Reading the surface of cerato-platanin

A phenylalanine sits on a loop of cerato-platanin from Trametes, offering its aromatic ring to a binder. Elsewhere in the same site lies a cluster of acidic side chains. The binder here is a helical miniprotein of 76 residues. Every structure and binding effect below is computed, and however reasonable it looks, it remains an unmeasured prediction.

Target sequence: MKLGARFLSTITLFLPAALAVRVSYDELYDNASQDLEALTCADGPNGLETLGYTTLGSLPSFPNVAGAAAVTSFNSPNCGTCWQLTYNGKSINVLAVDHAGDGFVLSLEALDTLTNGQGYTLDVIDAEVQQVQRSQCGL

Starting binder: DEEEEEKMKEDLKMMYEMRKERLKKLGEEVEETGSEELRKMFEQRKKRFKKLAEAYEKYRETGEFDPEEFENEFVR

Structure prediction before any mutation:
Amino acid sequence: MKLGARFLSTITLFLPAALAVRVSYDELYDNASQDLEALTCADGPNGLETLGYTTLGSLPSFPNVAGAAAVTSFNSPNCGTCWQLTYNGKSINVLAVDHAGDGFVLSLEALDTLTNGQGYTLDVIDAEVQQVQRSQCGL
Amino acid sequence: DEEEEEKMKEDLKMMYEMRKERLKKLGEEVEETGSEELRKMFEQRKKRFKKLAEAYEKYRETGEFDPEEFENEFVR
């Protein structure tokens, strides 16, 4: 009788370091007709127009879009990356479409979703952030 | 920094060439479709391209490149 070796999979829980960032809004990102060419992530091999998008409203994740500090310049490799923001136990995913000087600048609608309608009142929050796969923003 | 400035110069050239081609194609699409929404986009992109072309021609003619102008006008 041969006993099959049962491999106990050691589930190594790699808890990501909790990263808190400033999250604010700009109603520019609520405008579905906003031309991507006016934003950092339009052009270049990493640009959203290379994927065939033209306006914020054409993006599958709209209005869950953001300027992100990780987008440092033209053709940043962080253009079109997807970021999960968590505030008081609620999470949303936002697509990086533009540069921001610090943290994330969301559409007001996205911030309202994250804050249960409190975006305008709170103005700026601190949220936990984690990069997730682009498919979680519909790319 | 010298590496950062060289990257910005390469980015200016790439941005100029890509936007020039996209503007041409958009103009053709406006003519073919008669779309008012595409015409409005074409006019806005044409204004931005004029600024980019002026910056690129200045760079080509003088060899001088102002990183602050590039960041303020084209990167945000």
């Amino acid at each position: 009788m041969k006993l099959g070796a049962r491999f106990l999979s050691t589930i190594t829980l790699f808890l990501p370091a909790a990263l808190a960032v400033r999250v604010s809004y700009d109603e520019l990102y609520d405008n579905a007709s906003q031309d991507l060419e006016a934003l950092t992530c339009a052009d270049g091999p990493n640009g959203l127009e290379t994927l065939g998008y033209t306006t914020l409203g054409s993006l599958p994740s709209f209005p869950n879009v953001a300027g992100a500090a990780a987008v440092t310049s033209f053709n940043s490799p962080n253009c079109g990356t997807c970021w999960q923001l968590t505030y008081n136990g609620k999470s949303i995913n936002v697509l990086a479409v533009d540069h921001a000087g610090d943290g994330f600048v969301l559409s007001l609608e996205a911030l309202d979703t994250l804050t249960n309608g409190q975006g305008y009142t709170l103005d700026v929050i601190d949220a936990e952030v984690q990069q997730v796969q682009r498919s979680q923003c519909g790319l | 920094d010298e590496e950062e400035e060289e990257k910005m110069k390469e980015d200016l050239k790439m941005m100029y060439e890509m936007r020039k081609e996209r503007l041409k194609k958009l103009g053709e699409e406006v003519e073919e479709t008669g779309s008012e929404e595409l015409r409005k986009m074409f006019e806005q992109r044409k204004k931005r391209f004029k600024k980019l072309a002026e910056a690129y021609e200045k760079y080509r003619e003088t060899g001088e490149f102002d990183p602050e102008e590039f960041e303020n006008e084209f990167v945000r």

In the starting model, Asp11, Met14 and Met15 of the binder's first helix rest against that ring, the target's Phe74. Arg19 and Arg22 on the same helix, with Arg45 and Arg48 on the second, form salt bridges to the acidic cluster, the target's Asp35, Glu37, Asp43 and Glu49.

Each mutant is built on the best design so far, called the reference, and is compared with it. Its edits are carried forward only if it becomes the reference. Residues belong to the binder unless they are called the target's.

Do Arg45 to Gln, Val75 to Ala and Arg76 to Pro give the target a stronger partner than the reference? Prediction: no, a much weaker one. The mutant cannot be placed reliably on the target. Arg45 bridges the target's Asp35, Glu37 and Glu49 in the reference, while the other two residues, in the tail, only graze the surface. Losing that charge is the likeliest cause, though the edits are not separated.

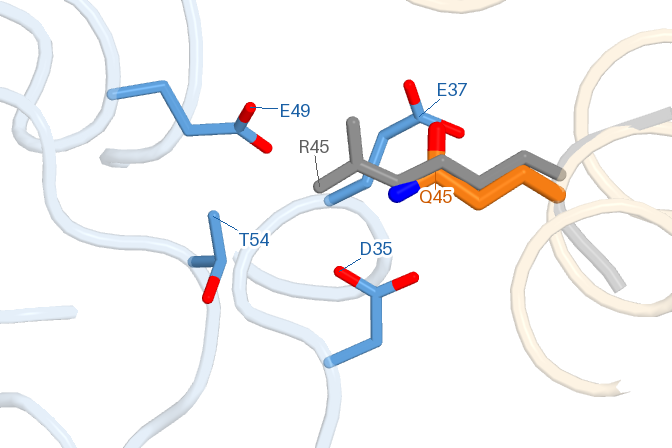
Arg45 to Gln, laid onto the reference pose near the target's Asp35, Glu37 and Glu49, with the old side chain gray, the new one orange and target residues blue. Each close-up shows one of several predicted models, with close polar atoms joined by dashes; the text counts only contacts that most of the models share.

Which way does affinity move with Asp11 to Ile and Arg48 to Lys? Prediction: far downward. Asp11 normally lies against the target's Phe74, and Arg48 pairs with the target's Asp35 and Glu37. Lysine keeps the charge and isoleucine might seem a natural neighbor for a ring, yet no dependable complex emerges. Either edit could be responsible.

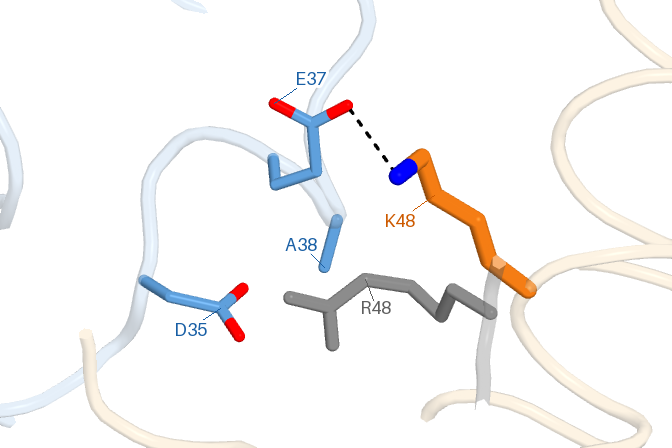
Arg48 to Lys beside the target's Asp35, Glu37 and Ala38.

Gain, loss or no change from Asp11 to Leu and Met15 to Gln? Prediction: a large loss. Both original residues touch the target's Phe74, and the mutant's position is uncertain. Glutamine puts a polar amide where methionine offers a greasy surface, which may hurt, but this is also another poor result with Asp11 replaced.

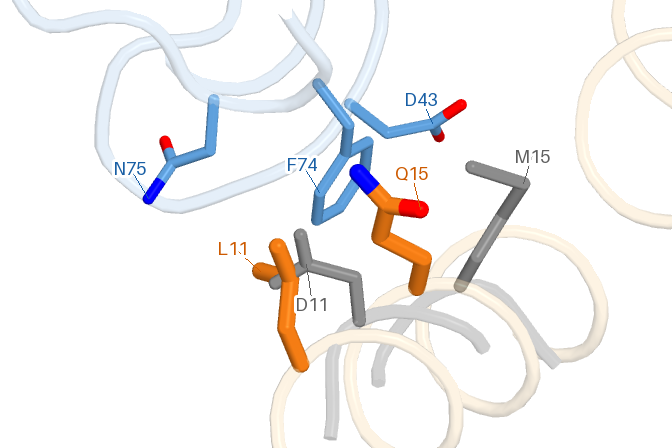
Met15 to Gln and Asp11 to Leu, laid onto the reference pose near the target's Asp43, Phe74 and Asn75.

Does Arg22 to Lys make a stronger partner for the target? Prediction: yes, a stronger one, and it becomes the reference. Lysine keeps the salt bridges to the target's Asp43 and Glu49. It stops packing against the latter, and Arg19 loses its bridge to the target's Glu37. The contacts do not explain the gain, but they suggest that a slimmer positive side chain is enough here.

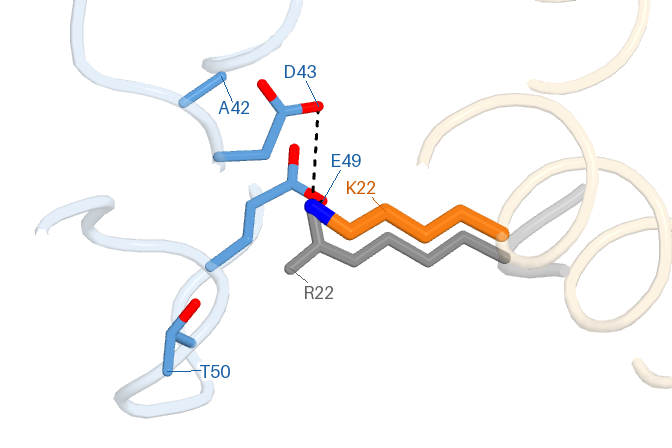
Arg22 to Lys beside the target's Asp43 and Glu49.

In which direction do Met14 to Glu and Glu17 to Phe take affinity? Prediction: downward. Glu14 lies on the target's Phe74 just as methionine does, and position 17, also on the first helix, makes no lasting contact with either side chain. Met18 even picks up packing against the target's Asp43. Nothing in these contacts accounts for the decline.

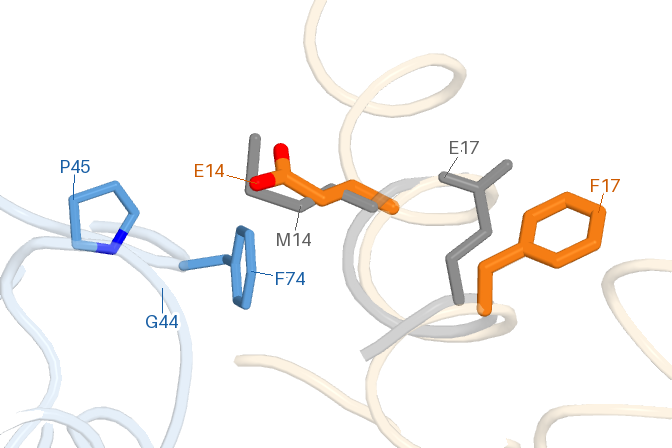
Met14 to Glu and Glu17 to Phe, with the target's Gly44, Pro45 and Phe74.

Is there a gain, a loss or no change from Arg60 to Gln and Val75 to Leu? Prediction: a gain, and both edits enter the reference. Position 60, on the second helix, stays off the target. Val75 makes a backbone hydrogen bond to the target's Thr40 and leans on the target's Ser73 and Phe74. Leu75 instead bonds through its backbone to those last two residues and still covers the ring. Met41 and Arg48 lose some packing, but the reseated tail may more than compensate.

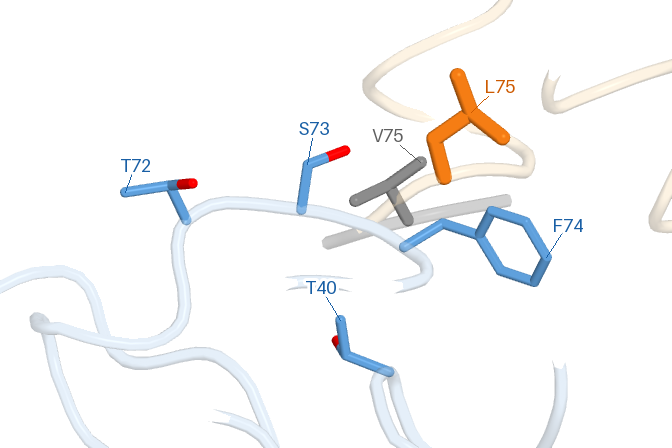
Val75 to Leu among the target's Thr40, Thr72, Ser73 and Phe74.

Would Lys7 to Val, Met18 to Gln and Leu75 to Thr give the target a stronger partner? Prediction: no, a far weaker one, with no trustworthy binding arrangement. In the reference, Lys7 brushes the target's Phe74, Leu75 packs against it, and Met18 covers the target's Asp43 and Gly44. Making both hydrophobic residues polar could be costly, although no single edit can be blamed.

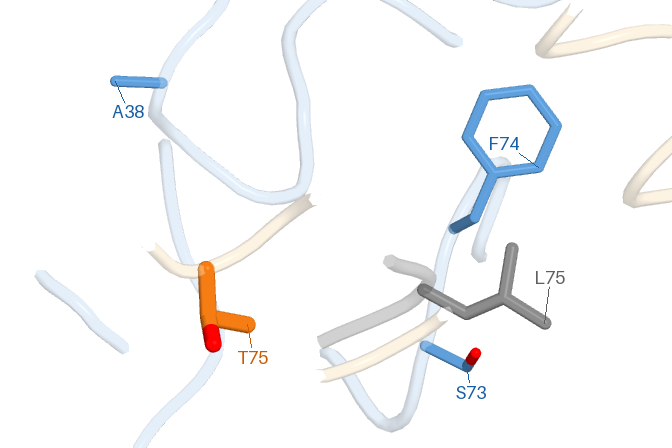
Leu75 to Thr, laid onto the reference pose near the target's Ala38, Ser73 and Phe74.

Where does affinity go with Asp11 to Phe and Arg76 to Leu? Prediction: steeply downward. The reference's Arg76 hydrogen bonds to the target's Thr40 and Thr72 and rests on the target's His99. Leucine has no side-chain donors, and phenylalanine adds bulk beside the target's Phe74. The mutant finds no convincing placement, so the two effects cannot be told apart.

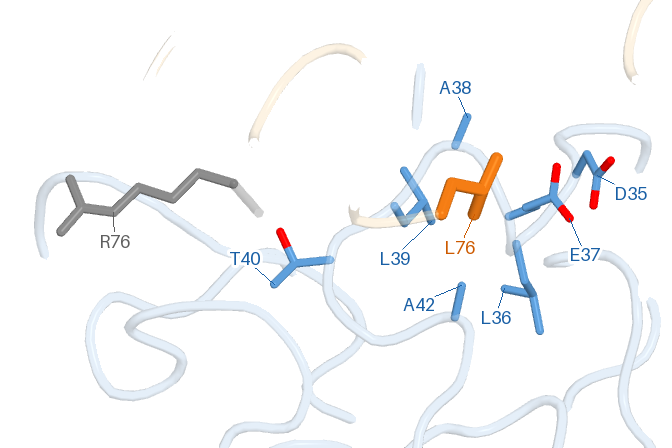
Arg76 to Leu, laid onto the reference pose, with target residues including Asp35, Glu37 and Thr40.

Gain, loss or no change from Asp1 to Ser, Met18 to Leu and Phe70 to Tyr? Prediction: a gain, making this mutant the reference. Positions 1 and 70 have no regular contact with the target, and Leu18 only skims the target's Asp43, Gly44 and Phe74, where methionine packs on the first two. Lys7 gains hydrogen bonds to the target's Ser73 and Phe74, and Lys22 reaches the target's Glu37, while the tail loses some of its hold. A small shift of the first helix may underlie the gain, but no edit earns the credit alone.

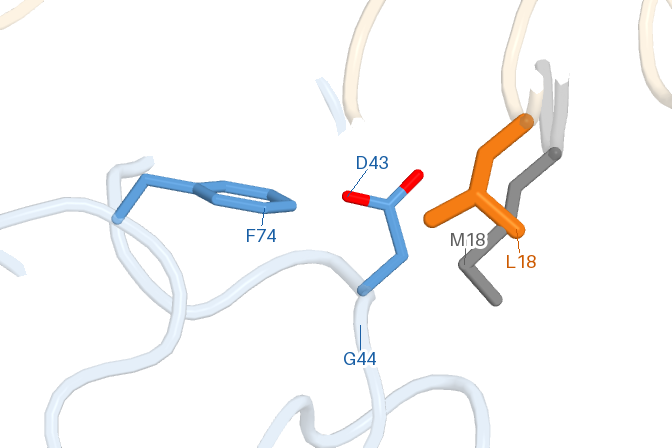
Met18 to Leu beside the target's Asp43, Gly44 and Phe74.

Does Met14 to Glu, on its own, make a stronger partner? Prediction: no, a roughly equivalent one, and the reference stays. Glutamate again lies against the target's Phe74, presumably using its methylene groups, and Leu18 settles onto the target's Asp43. This points to Phe17 as the cause of the earlier decline, though the reference has changed since then.

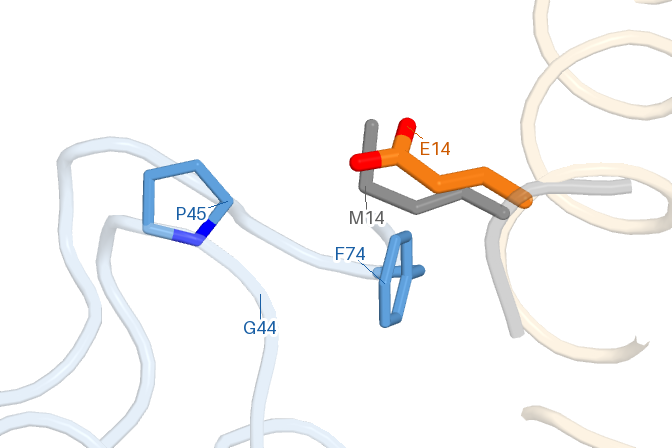
Met14 to Glu beside the target's Gly44, Pro45 and Phe74.

Which way does affinity move with Asp11 to Thr, Met14 to Trp and the binder's own Phe74 to Met? Prediction: far downward, with the complex left ill defined. The binder's Phe74, on the third helix, has no sustained target contact in the reference, whereas Asp11 and Met14 both meet the target's Phe74. A branched threonine and a large indole may disturb the fit around that ring.

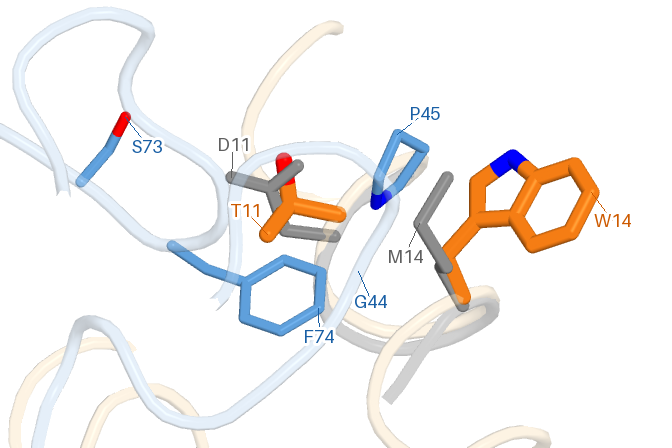
Met14 to Trp and Asp11 to Thr, laid onto the reference pose near the target's Pro45, Ser73 and Phe74.

Do Lys7 to Arg, Leu18 to Lys and the binder's Phe74 to Leu bring a gain, a loss or no change? Prediction: a large loss. Lys7 hydrogen bonds to the target's Ser73 and Phe74 in the reference, and Leu18 lies lightly by the target's Asp43. A lysine near that aspartate sounds attractive, but the mutant cannot be positioned with any assurance. Extra positive charge is apparently no guarantee, even at this acidic site.

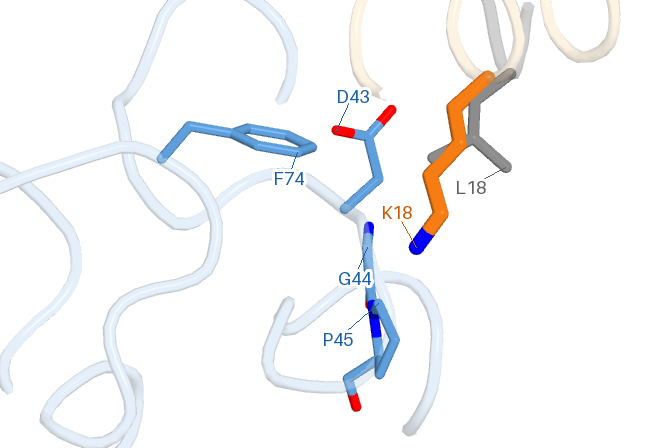
Leu18 to Lys, laid onto the reference pose near the target's Asp43, Gly44, Pro45 and Phe74.

Is the binder a stronger partner with Met15 to Glu, Arg45 to Met and Arg48 to Gln? Prediction: no, a much weaker one, lacking a credible fit. The two arginines supply the second helix's salt bridges to the target's Asp35, Glu37 and Glu49, and neutral side chains cannot replace those. Glu15 also brings negative charge to a contact with the target's Phe74. Together the edits probably undermine both halves of the interface.

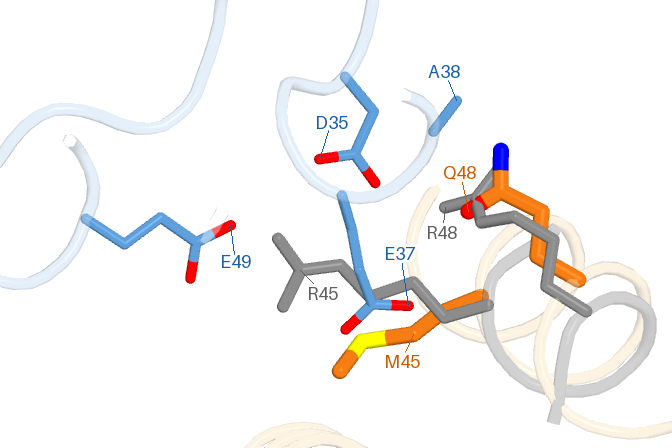
Arg45 to Met and Arg48 to Gln, laid onto the reference pose near the target's Asp35, Glu37 and Glu49.

What direction does affinity take with Lys7 to His and Leu18 to His? Prediction: sharply downward. His7 falls away from the target, giving up lysine's hydrogen bonds to the target's Ser73 and Phe74. His18 makes only glancing contact around the target's Asp43 and Gly44, much as leucine does. The lost bonds are the visible difference, but a polar ring at position 18 may share the blame.

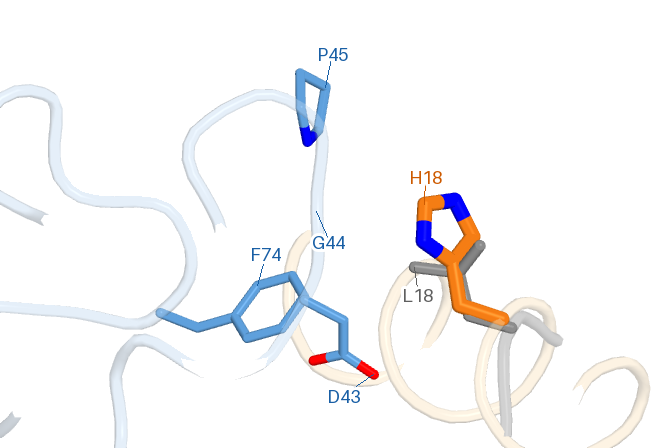
Leu18 to His beside the target's Asp43, Gly44, Pro45 and Phe74.

Gain, loss or no change from Leu18 to Ile and Lys22 to His? Prediction: a loss. Ile18 sits more firmly on the target's Asp43 than leucine does, but His22 forms none of lysine's salt bridges to the target's Glu37, Asp43 and Glu49. Histidine is shorter and mostly uncharged at neutral pH, so the decline probably comes from position 22.

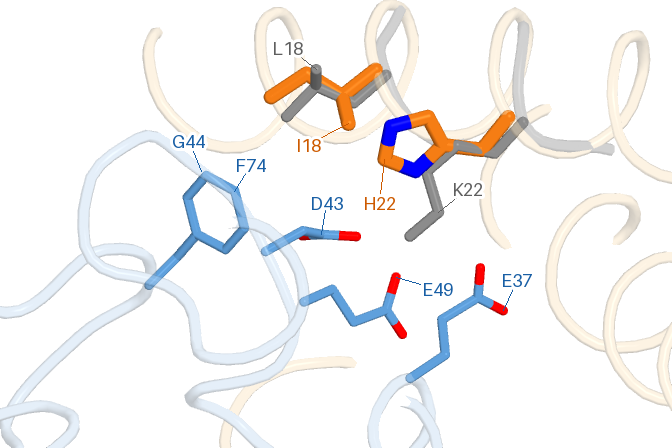
Lys22 to His and Leu18 to Ile, with the target's Glu37, Asp43 and Glu49.

Does Asp11 to Trp give the target a stronger partner? Prediction: no, a far weaker one. Tryptophan does pack against the target's Phe74, but Lys7 loses its hydrogen bonds to that loop, and the bridge to the target's Glu37 passes from Lys22 to Arg19. The indole may push the helix out of place. Since smaller replacements also appear only in poor mutants, aspartate's charge or shape may matter as well as its size.

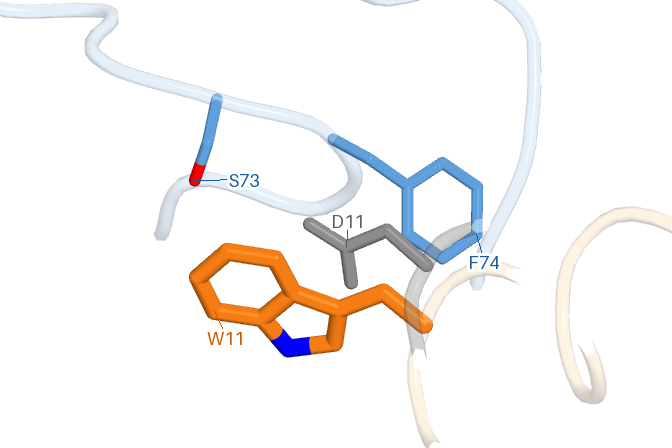
Asp11 to Trp beside the target's Ser73 and Phe74.

Which way does Arg19 to Gly move affinity? Prediction: far downward, and no reliable complex is found. Arg19 lies across the target's Glu37 and forms a salt bridge with the target's Asp43. Glycine removes both interactions and tends to destabilize a helix, so the damage could involve the fold as well as the interface.

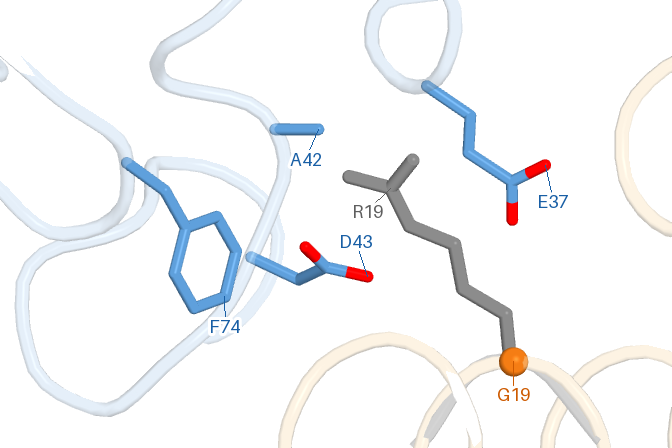
Arg19 to Gly, laid onto the reference pose near the target's Glu37, Ala42 and Asp43.

Is it a gain, a loss or no change with Arg19 to Gln and Arg48 to Ile? Prediction: a large loss, with the binder's placement again in doubt. Glutamine suits a helix but cannot form Arg19's salt bridge to the target's Asp43, which supports a role for that charge. Isoleucine also forfeits Arg48's bridges to the target's Asp35 and Glu37, so the case is not clean.

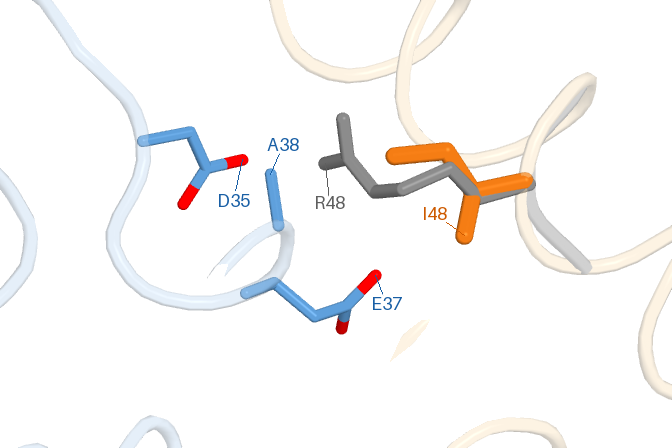
Arg48 to Ile, laid onto the reference pose near the target's Asp35, Glu37 and Ala38.

Do Arg48 to Phe and Ala55 to Met make a stronger partner? Prediction: yes, a stronger one, which becomes the reference. Phe48 trades arginine's salt bridges for packing across the target's Asp35, Glu37 and Ala38, while position 55 stays clear of the target. Arg19 takes over from Arg45 in bridging the target's Glu37, Met41 meets the target's Thr54, and the binder's Phe74 bonds through its backbone to the target's Thr40. Lys7 loses its hydrogen bonds, so those appear dispensable. A broad, flat side chain may suit position 48, though Met55 could contribute indirectly.

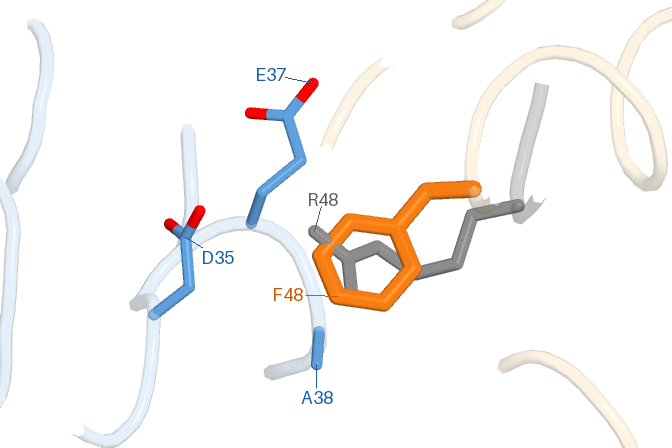
Arg48 to Phe beside the target's Asp35, Glu37 and Ala38.

This mutant is the best design overall, with a confidently modelled interface and a large predicted advantage over the start. It carries Ser1, Leu18, Lys22, Phe48, Met55, Gln60, Tyr70 and Leu75.

Final binder: SEEEEEKMKEDLKMMYELRKEKLKKLGEEVEETGSEELRKMFEQRKKFFKKLAEMYEKYQETGEFDPEEYENEFLR

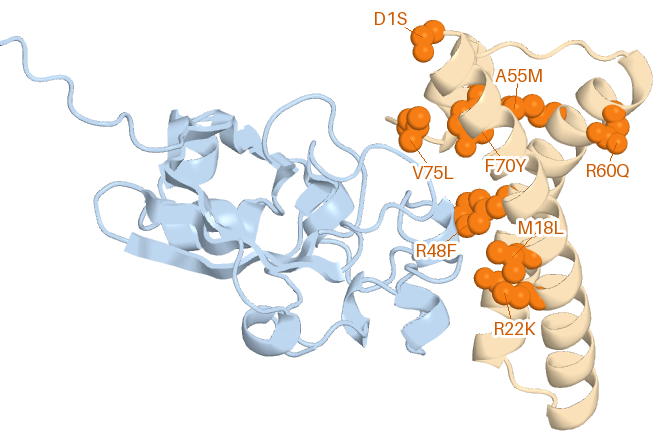
The final complex, with the target pale blue, the binder pale orange and side chains that differ from the start as orange spheres.

For the target's acidic cluster, the predictions favor long, positive side chains at binder positions 19, 22 and 45. Arg19 has the most direct support, lysine outperforms arginine at 22, and every mutant that neutralizes one of these positions does worse. Position 48 can do without charge when phenylalanine covers the surface, whereas lysine, glutamine and isoleucine occur there only in poor mutants with other edits.

Around the target's Phe74, the predictions favor keeping Asp11 and Met15, with methionine or glutamate at 14 and leucine or methionine at 18. In the final model the tail adds Leu75 against the target's Ser73 and His99, and Arg76 paired with the target's Asp98. The predictions argue against bulk at 11, glycine at 19 and, less certainly, polar replacements at 15 and 18. They favor a binder that fits the ring without crowding it and keeps its positive charges within reach of the acids.